# Substitutions in an antibody Fv against toxin RelG

Our target is toxin RelG from Actinomycetes: MTWDVRFSDAALRGLDRLPVRIAQAVIEFITRTLPENPLRMSKPLQRDFEGLRSARRGDYRVFFSLNEEAGTLLVVRIAHRRDAYRPPAPTA

Our starting Fv, numbered sequentially along each chain, is: VH: QITLKESGPTLVKPTQTLTLTCTFSGFSLSTEDVSLSWIRQPPGKALEWLASIYDDDDKVYNPSLKSRLTVTKDTSKNQVVLTMTNMDPVDTATYYCARYYDYSFDYWGQGTLVTVSS VL: DIQMTQSPSSLSTSVGDRVTITCRASQDILDMLAWYQQKPGKAPKLLIYDASKLQSGVASRFSGSGSGTDFTFTISSLQPEDVATYFCQQGFSSRITFGQGTKLEIK

Co-folded model of the target and the binder:
């Protein structure tokens, strides 16, 4: 099953702050690789970030949620690992 | 029902600062994935995005105009304010505010024509 | 920044004809493309979002297709009230850009 990838406004702003080559690699991962098996390629987040999952591409983290009824993979944060877990948690 | 309306001066002299206010109703900028943008259109020309302001008060500016633009909001008054410094006759345009939702502008103000001339 | 190139810049055709306008993005924008109609002296009106989804209240003769970099907007049977300028817009970057517009006229 292939997931329909969507981005929050905050995720898109995060993507625009990345170096161009990094942004391109992260986009390809999010759109080509991650949707093939998002559960296997990520781990659930806890506590303040409960309900979200984290996937990794190098030093970068992609926070997302899955809506199985809609078939939607919503990306809510894209950031360097040192910034990604910073409160407040992004909302879906 | 969602409405937006631009207000401010219609005639500005070169070098002056333009201040425009967008007053909106029927939605809140505290709703996630909803933002408000300023967009201008010179007579007979293409639309040009100027600036956006989000519910978390993050702001994004058109890089070619960034040094001249400031956008702020007052959520208690349902208003967003655009300030543009050092106006020039080439800045003559209709200025719109518009609501950004789901990657597109679903509601627009009627626009206000700002003429920059001596 | 992402450049949006529309074709043609102007078009003159007859009532009842099929109208096709294209929009090309300088990079992959997925399906994050919108189409607008603008009549003289009026604000743009959203017709199509997510490349192919019809906005509420918009006539079914309007449609959109495409993904990635190449997008098409179609009016299946041109009506007199469809005389306007049509614009595309990408929403993949927070730095929003519009196509230059296509002016549609009736012969």

Every structure and outcome here is computed rather than measured.

## Mutant 1

We begin with heavy-chain E32T and Y100V. E32 has no consistent partner on the target, and Y100 only grazes RelG's D9.

Judged against the starting design, this mutant's predicted hold is far looser. It cannot be placed reliably on RelG, and such sparse contacts don't explain the loss. The start remains the parent, the best design so far, on which we build.

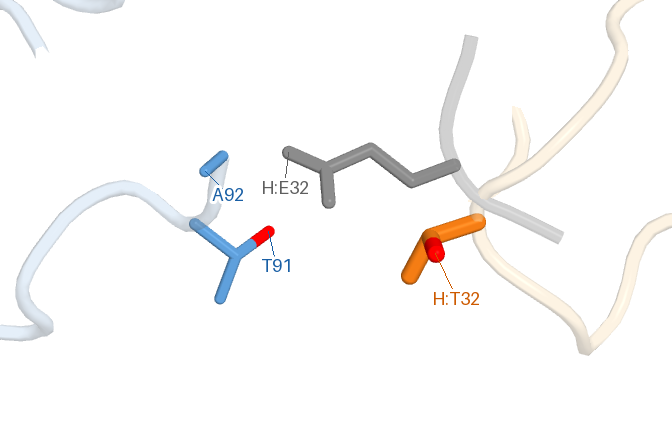
Heavy-chain E32T overlaid on the parent's pose near RelG's T91 and A92, with the old side chain gray, the new one orange and target residues blue. These views use one predicted model apiece and draw its polar contacts as dashes; the discussion ignores those that don't recur across predictions.

## Mutant 2

Next, heavy-chain Y100F removes a hydroxyl near RelG's D9, while light-chain F92V replaces a ring resting on RelG's L15 and I27.

The computed verdict is greatly reduced binding, with no dependable pose. Valine may be too short for that hydrophobic patch, or the hydroxyl may matter. We keep the parent.

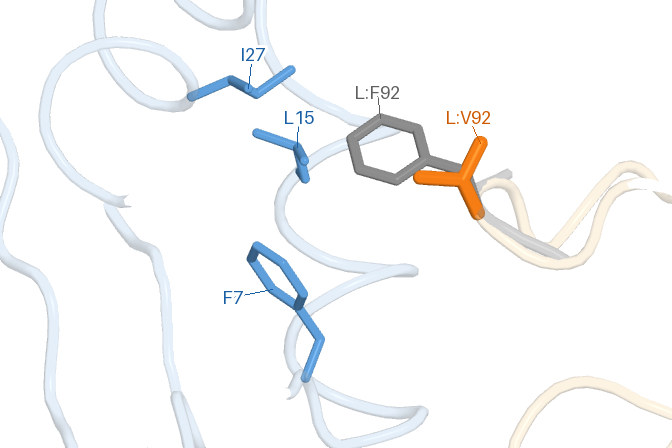
Light-chain F92V overlaid on the parent's pose, with RelG's F7, L15 and I27.

## Mutant 3

Now take heavy-chain Y103R with light-chain F92L. Y103 lies against RelG's R6, F7 and L12 and hydrogen-bonds to the F7 backbone. F92 covers RelG's L15 and I27.

The modeled complex suggests that this pair tightens binding. L92 keeps the contact with RelG's I27, and light-chain L30 joins it there. R103 still touches RelG's L12, but loses the hydrogen bond and brings positive charge close to R6. Better light-chain packing may outweigh that cost, though we can't separate the substitutions. Both go into the new parent.

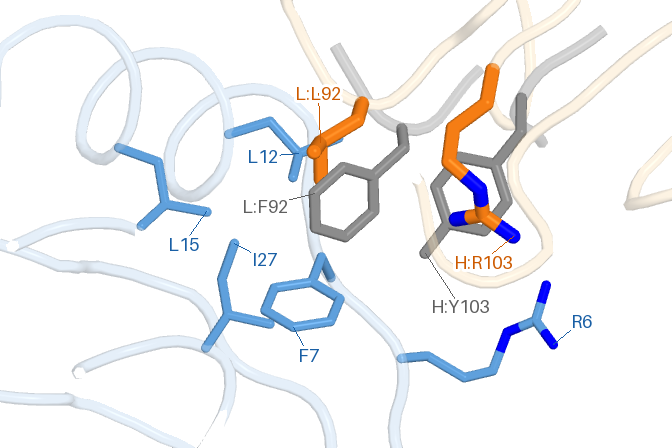
Heavy-chain Y103R and light-chain F92L, with RelG's R6, F7, L12, L15 and I27.

## Mutant 4

Here we combine heavy-chain E32I and R103Y. E32 has no lasting contact, and R103 touches RelG's L12, near the like-charged R6.

Predicted binding is far worse than the parent's. I32 meets RelG's T91, and Y103 touches L12 and regains the hydrogen bond to the F7 backbone. Those contacts look reasonable, but the pose shifts, which may spoil the overall fit. The parent stays.

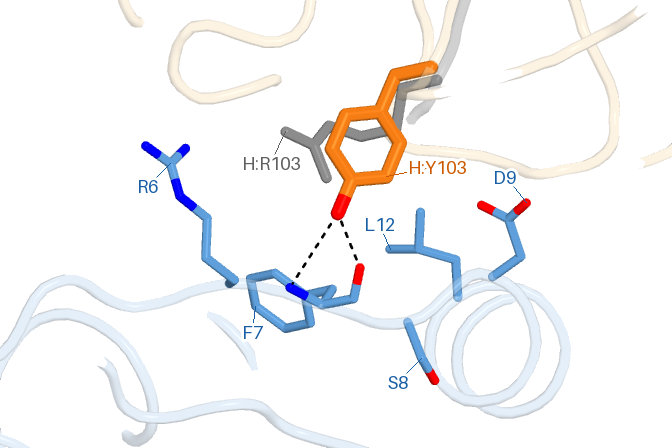
Heavy-chain R103Y, with RelG's R6, F7, S8, D9 and L12.

## Mutant 5

Suppose heavy-chain R103Y comes with heavy-chain K59I instead. K59 doesn't engage the target, while R103 rests on RelG's L12.

When this pair is modeled, the complex is about as stable as before. I59 finds no partner, and Y103 recovers RelG's R6, F7 and L12, hydrogen bond included. So arginine seems dispensable here, which hints that light-chain L92 helped mutant 3. We carry neither substitution forward.

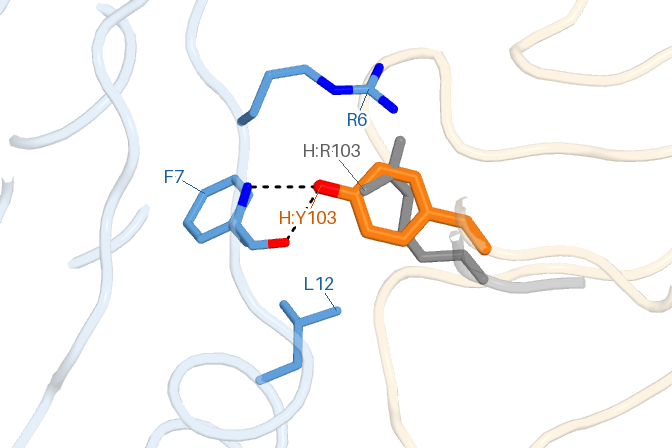
Heavy-chain R103Y, with RelG's R6, F7 and L12.

## Mutant 6

Consider heavy-chain Y54F with light-chain L92F. Y54 lies across D9 and R13 on a RelG helix, and L92 touches RelG's I27.

In this mutant, the predicted bond with the target is much weaker than in the parent. Both phenylalanines keep those partners, but heavy-chain V60 loses RelG's R13. The missing hydroxyl or the bulkier residue at 92 may disturb the seating, though the contacts hardly explain so large a drop. The parent stands.

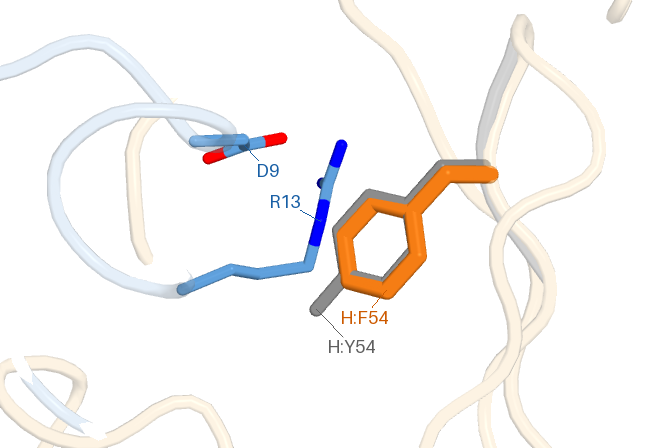
Heavy-chain Y54F, with RelG's D9 and R13.

## Mutant 7

Heavy-chain Y54I now replaces the ring over RelG's D9 and R13, and light-chain D50A removes a carboxylate that salt-bridges RelG's R6.

Against the parent, the predicted hold is far looser, and the placement is uncertain. Giving up a flat packing surface and a charge pair plausibly weakens both chains' grip. Neither substitution is kept.

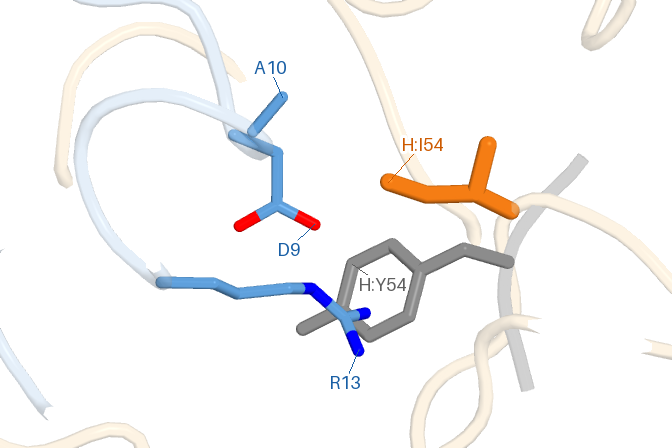
Heavy-chain Y54I, with RelG's D9, A10 and R13.

## Mutant 8

We turn to heavy-chain D58Y and light-chain S94Y. D58 leans on RelG's R13 and forms a salt bridge with it. S94 hydrogen-bonds to RelG's D16 through both backbone and side chain.

The computed verdict is sharply reduced binding, without a trustworthy pose. Tyrosine cannot supply aspartate's charge, and it may be too large for serine's place. We stay with the parent.

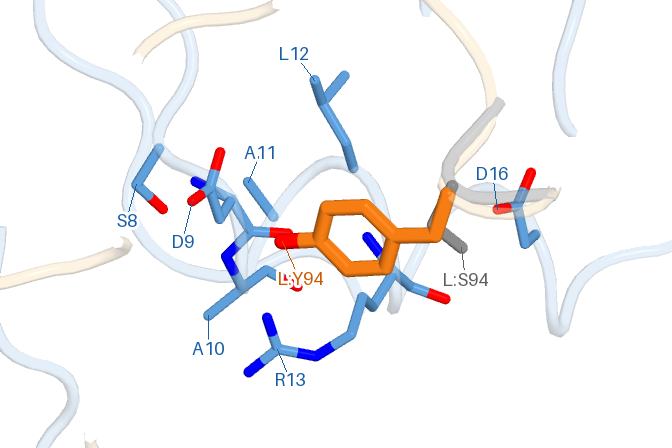
Light-chain S94Y overlaid on the parent's pose, with RelG residues including L12, R13 and D16.

## Mutant 9

What about heavy-chain D33V with light-chain L30F? D33 sits near another acid, RelG's D9, and L30 touches RelG's I27.

Binding is predicted to be much worse than the parent's, and no clear arrangement emerges. Any relief from charge repulsion is perhaps outweighed by losing a polar group or crowding the hydrophobic patch. We set both aside.

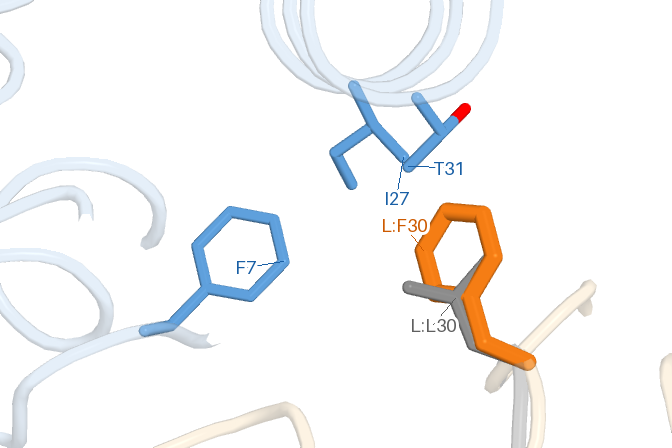
Light-chain L30F overlaid on the parent's pose, with RelG's F7, I27 and T31.

## Mutant 10

Next come heavy-chain V60D and light-chain M32V. V60 presses against RelG's R13, and M32 against RelG's F7.

When these are modeled, the complex is strongly destabilized and its geometry is unreliable. Another acid beside heavy-chain D56 and D58 may concentrate too much charge, or valine may lack methionine's flexible reach. The parent is unchanged.

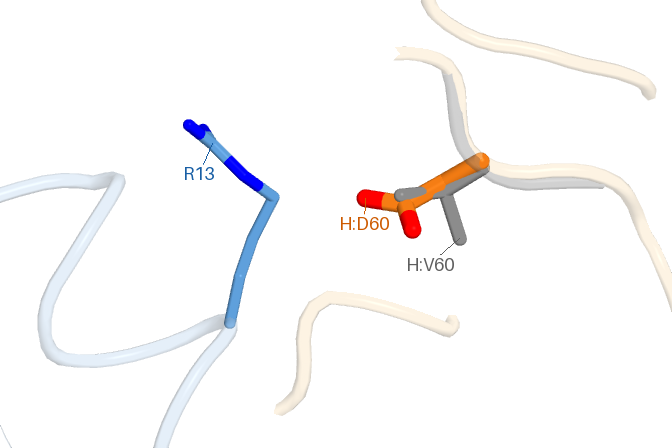
Heavy-chain V60D overlaid on the parent's pose, with RelG's R13.

## Mutant 11

Now we have heavy-chain Y101R and light-chain I29V. Both sit in binding loops, but neither old residue consistently touches RelG.

Here the predicted bond is stronger than in the parent. The new residues make no steady contact either. Elsewhere in the heavy chain, E32 reaches RelG's A92 and D33 hydrogen-bonds to the backbone of RelG's D9, while D102 loses its salt bridge to RelG's R6. The benefit is probably indirect, through loop shape. This mutant becomes the parent.

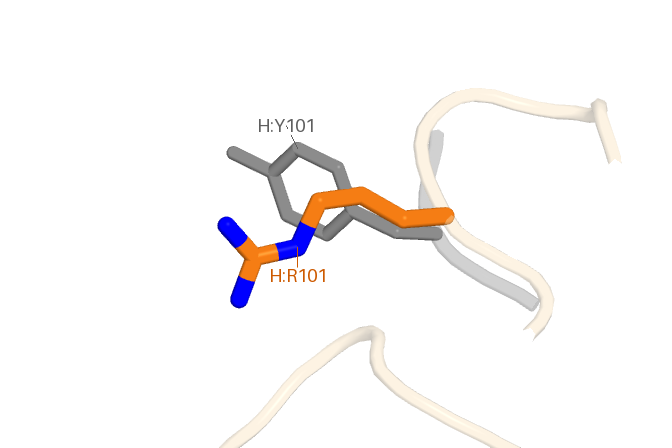
Heavy-chain Y101R, with no target residue close enough to be drawn.

## Mutant 12

Take heavy-chain S35G and Y54A. S35 just brushes RelG's D9, while Y54 covers RelG's D9 and R13.

The modeled complex suggests much looser binding. G35 loses touch with the target, and A54 scarcely reaches R13. Heavy-chain Y100 settles against RelG's D9 and light-chain S94 against R13, but light-chain L30 leaves RelG's F7 and T31. Those adjustments apparently can't replace the deleted side chains. We retain the parent.

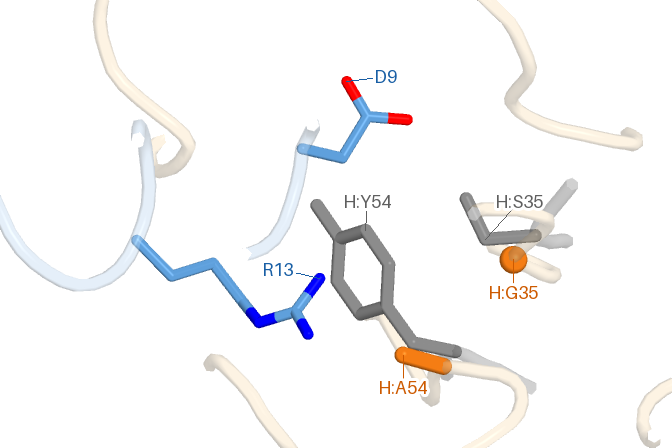
Heavy-chain Y54A and S35G, with RelG's D9 and R13.

## Mutant 13

This time we have heavy-chain D33E and Y54R. D33 touches RelG's S8 and hydrogen-bonds to the D9 backbone despite their like charges. Y54 spans RelG's D9 and R13.

Predicted binding falls far below the parent's, with no convincing placement. The longer glutamate may miss that hydrogen bond, and arginine may repel R13. Neither goes forward.

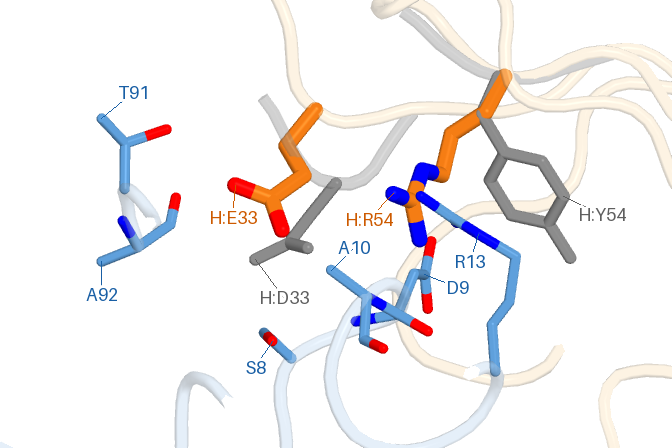
Heavy-chain D33E and Y54R overlaid on the parent's pose, with RelG residues including S8, D9 and R13.

## Mutant 14

We return to heavy-chain E32I and R103Y. In the current parent, E32 touches RelG's T91 and A92 and hydrogen-bonds to T91, while R103 touches RelG's L12.

When the pair is modeled here, the complex is stabilized. I32 rests on RelG's T91, and Y103 engages R6, F7 and L12, with its hydrogen bond to the F7 backbone. Heavy-chain D102 regains its salt bridge to RelG's R6. These gains seem to outweigh heavy-chain D58 losing a salt bridge to RelG's R17, and heavy-chain D55 approaching RelG's acidic D9.

Recall that the same pair fares badly in mutant 4. The parents differ only by heavy-chain Y101R and light-chain I29V, which may help the loops accommodate it. We adopt both substitutions.

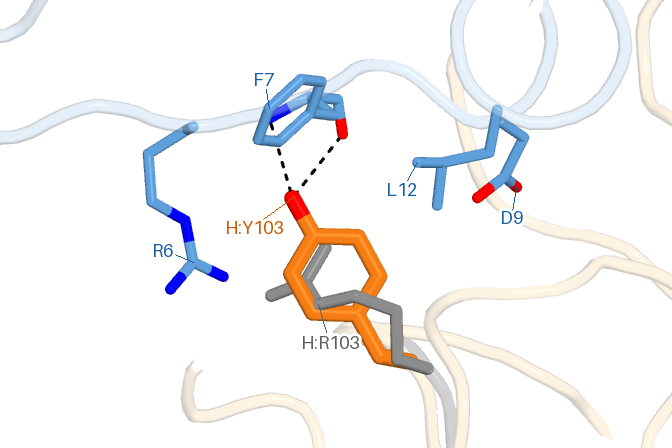
Heavy-chain R103Y, with RelG's R6, F7, D9 and L12.

## Mutant 15

Now consider heavy-chain S35R and light-chain L92T. S35 skims RelG's D9, and L92 sits against RelG's I27.

The predicted bond is far weaker than in the parent. R35 does form a salt bridge with D9, but T92 leaves I27 and only grazes RelG's L12 and D16. RelG's R13 also loses heavy-chain V60, its F7 loses packing from heavy-chain Y103, and its L12 loses light-chain M32. A new charge pair seemingly can't repay that lost packing. The parent stays.

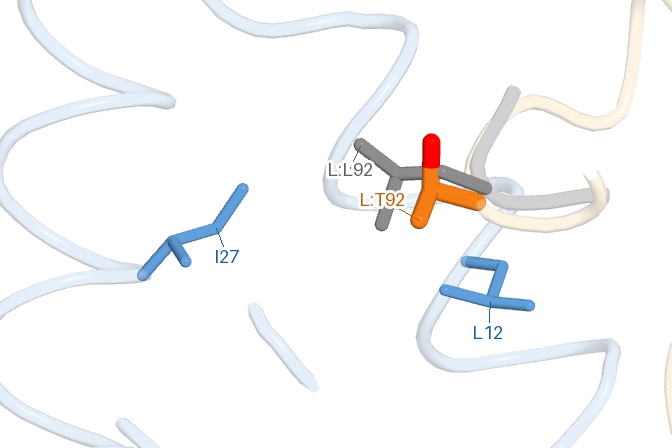
Light-chain L92T, with RelG's L12 and I27.

## What RelG wants from a binder

The best design overall is mutant 14: VH: QITLKESGPTLVKPTQTLTLTCTFSGFSLSTIDVSLSWIRQPPGKALEWLASIYDDDDKVYNPSLKSRLTVTKDTSKNQVVLTMTNMDPVDTATYYCARYRDYSFDYWGQGTLVTVSS VL: DIQMTQSPSSLSTSVGDRVTITCRASQDVLDMLAWYQQKPGKAPKLLIYDASKLQSGVASRFSGSGSGTDFTFTISSLQPEDVATYFCQQGLSSRITFGQGTKLEIK

It carries heavy-chain E32I and Y101R and light-chain I29V and F92L, with heavy-chain Y103 restored. Its predicted binding is far better than the start's, and its interface is modeled with confidence.

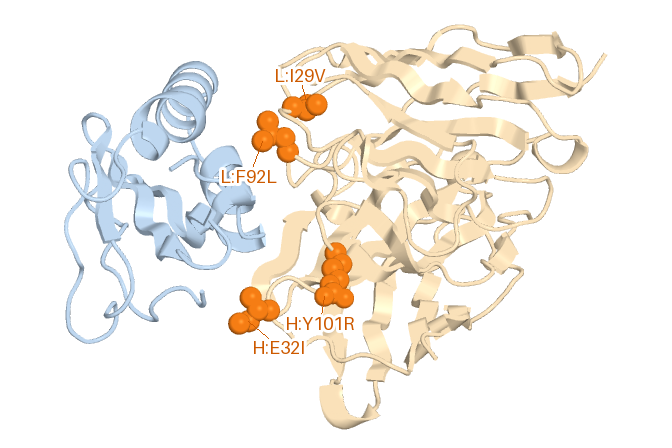
The whole final complex, with RelG pale blue, the Fv pale orange and side chains that differ from the start as orange spheres.

Because our substitutions come in pairs, preferences at single positions remain inferences. Along RelG's helix, the predictions favor tyrosine at heavy-chain 54, since every mutant replacing it ranks far lower. They favor heavy-chain acids D56 and D58 and nonpolar V60 around RelG's R13, the short heavy-chain D33 at the D9 backbone, and small, polar light-chain S93 and S94 facing RelG's D16.

At RelG's strand, they favor heavy-chain D102 and light-chain D50 pairing with R6 and, given suitable neighboring loops, heavy-chain Y103 bonding to the F7 backbone while heavy-chain I32 meets RelG's T91. Across RelG's F7, L12 and I27, they favor aliphatic side chains with enough reach: light-chain L30, M32 and L92.

The predictions argue against putting rings or shorter side chains into that light-chain patch, removing the acids that face RelG's arginines, or buying a salt bridge at the expense of packing.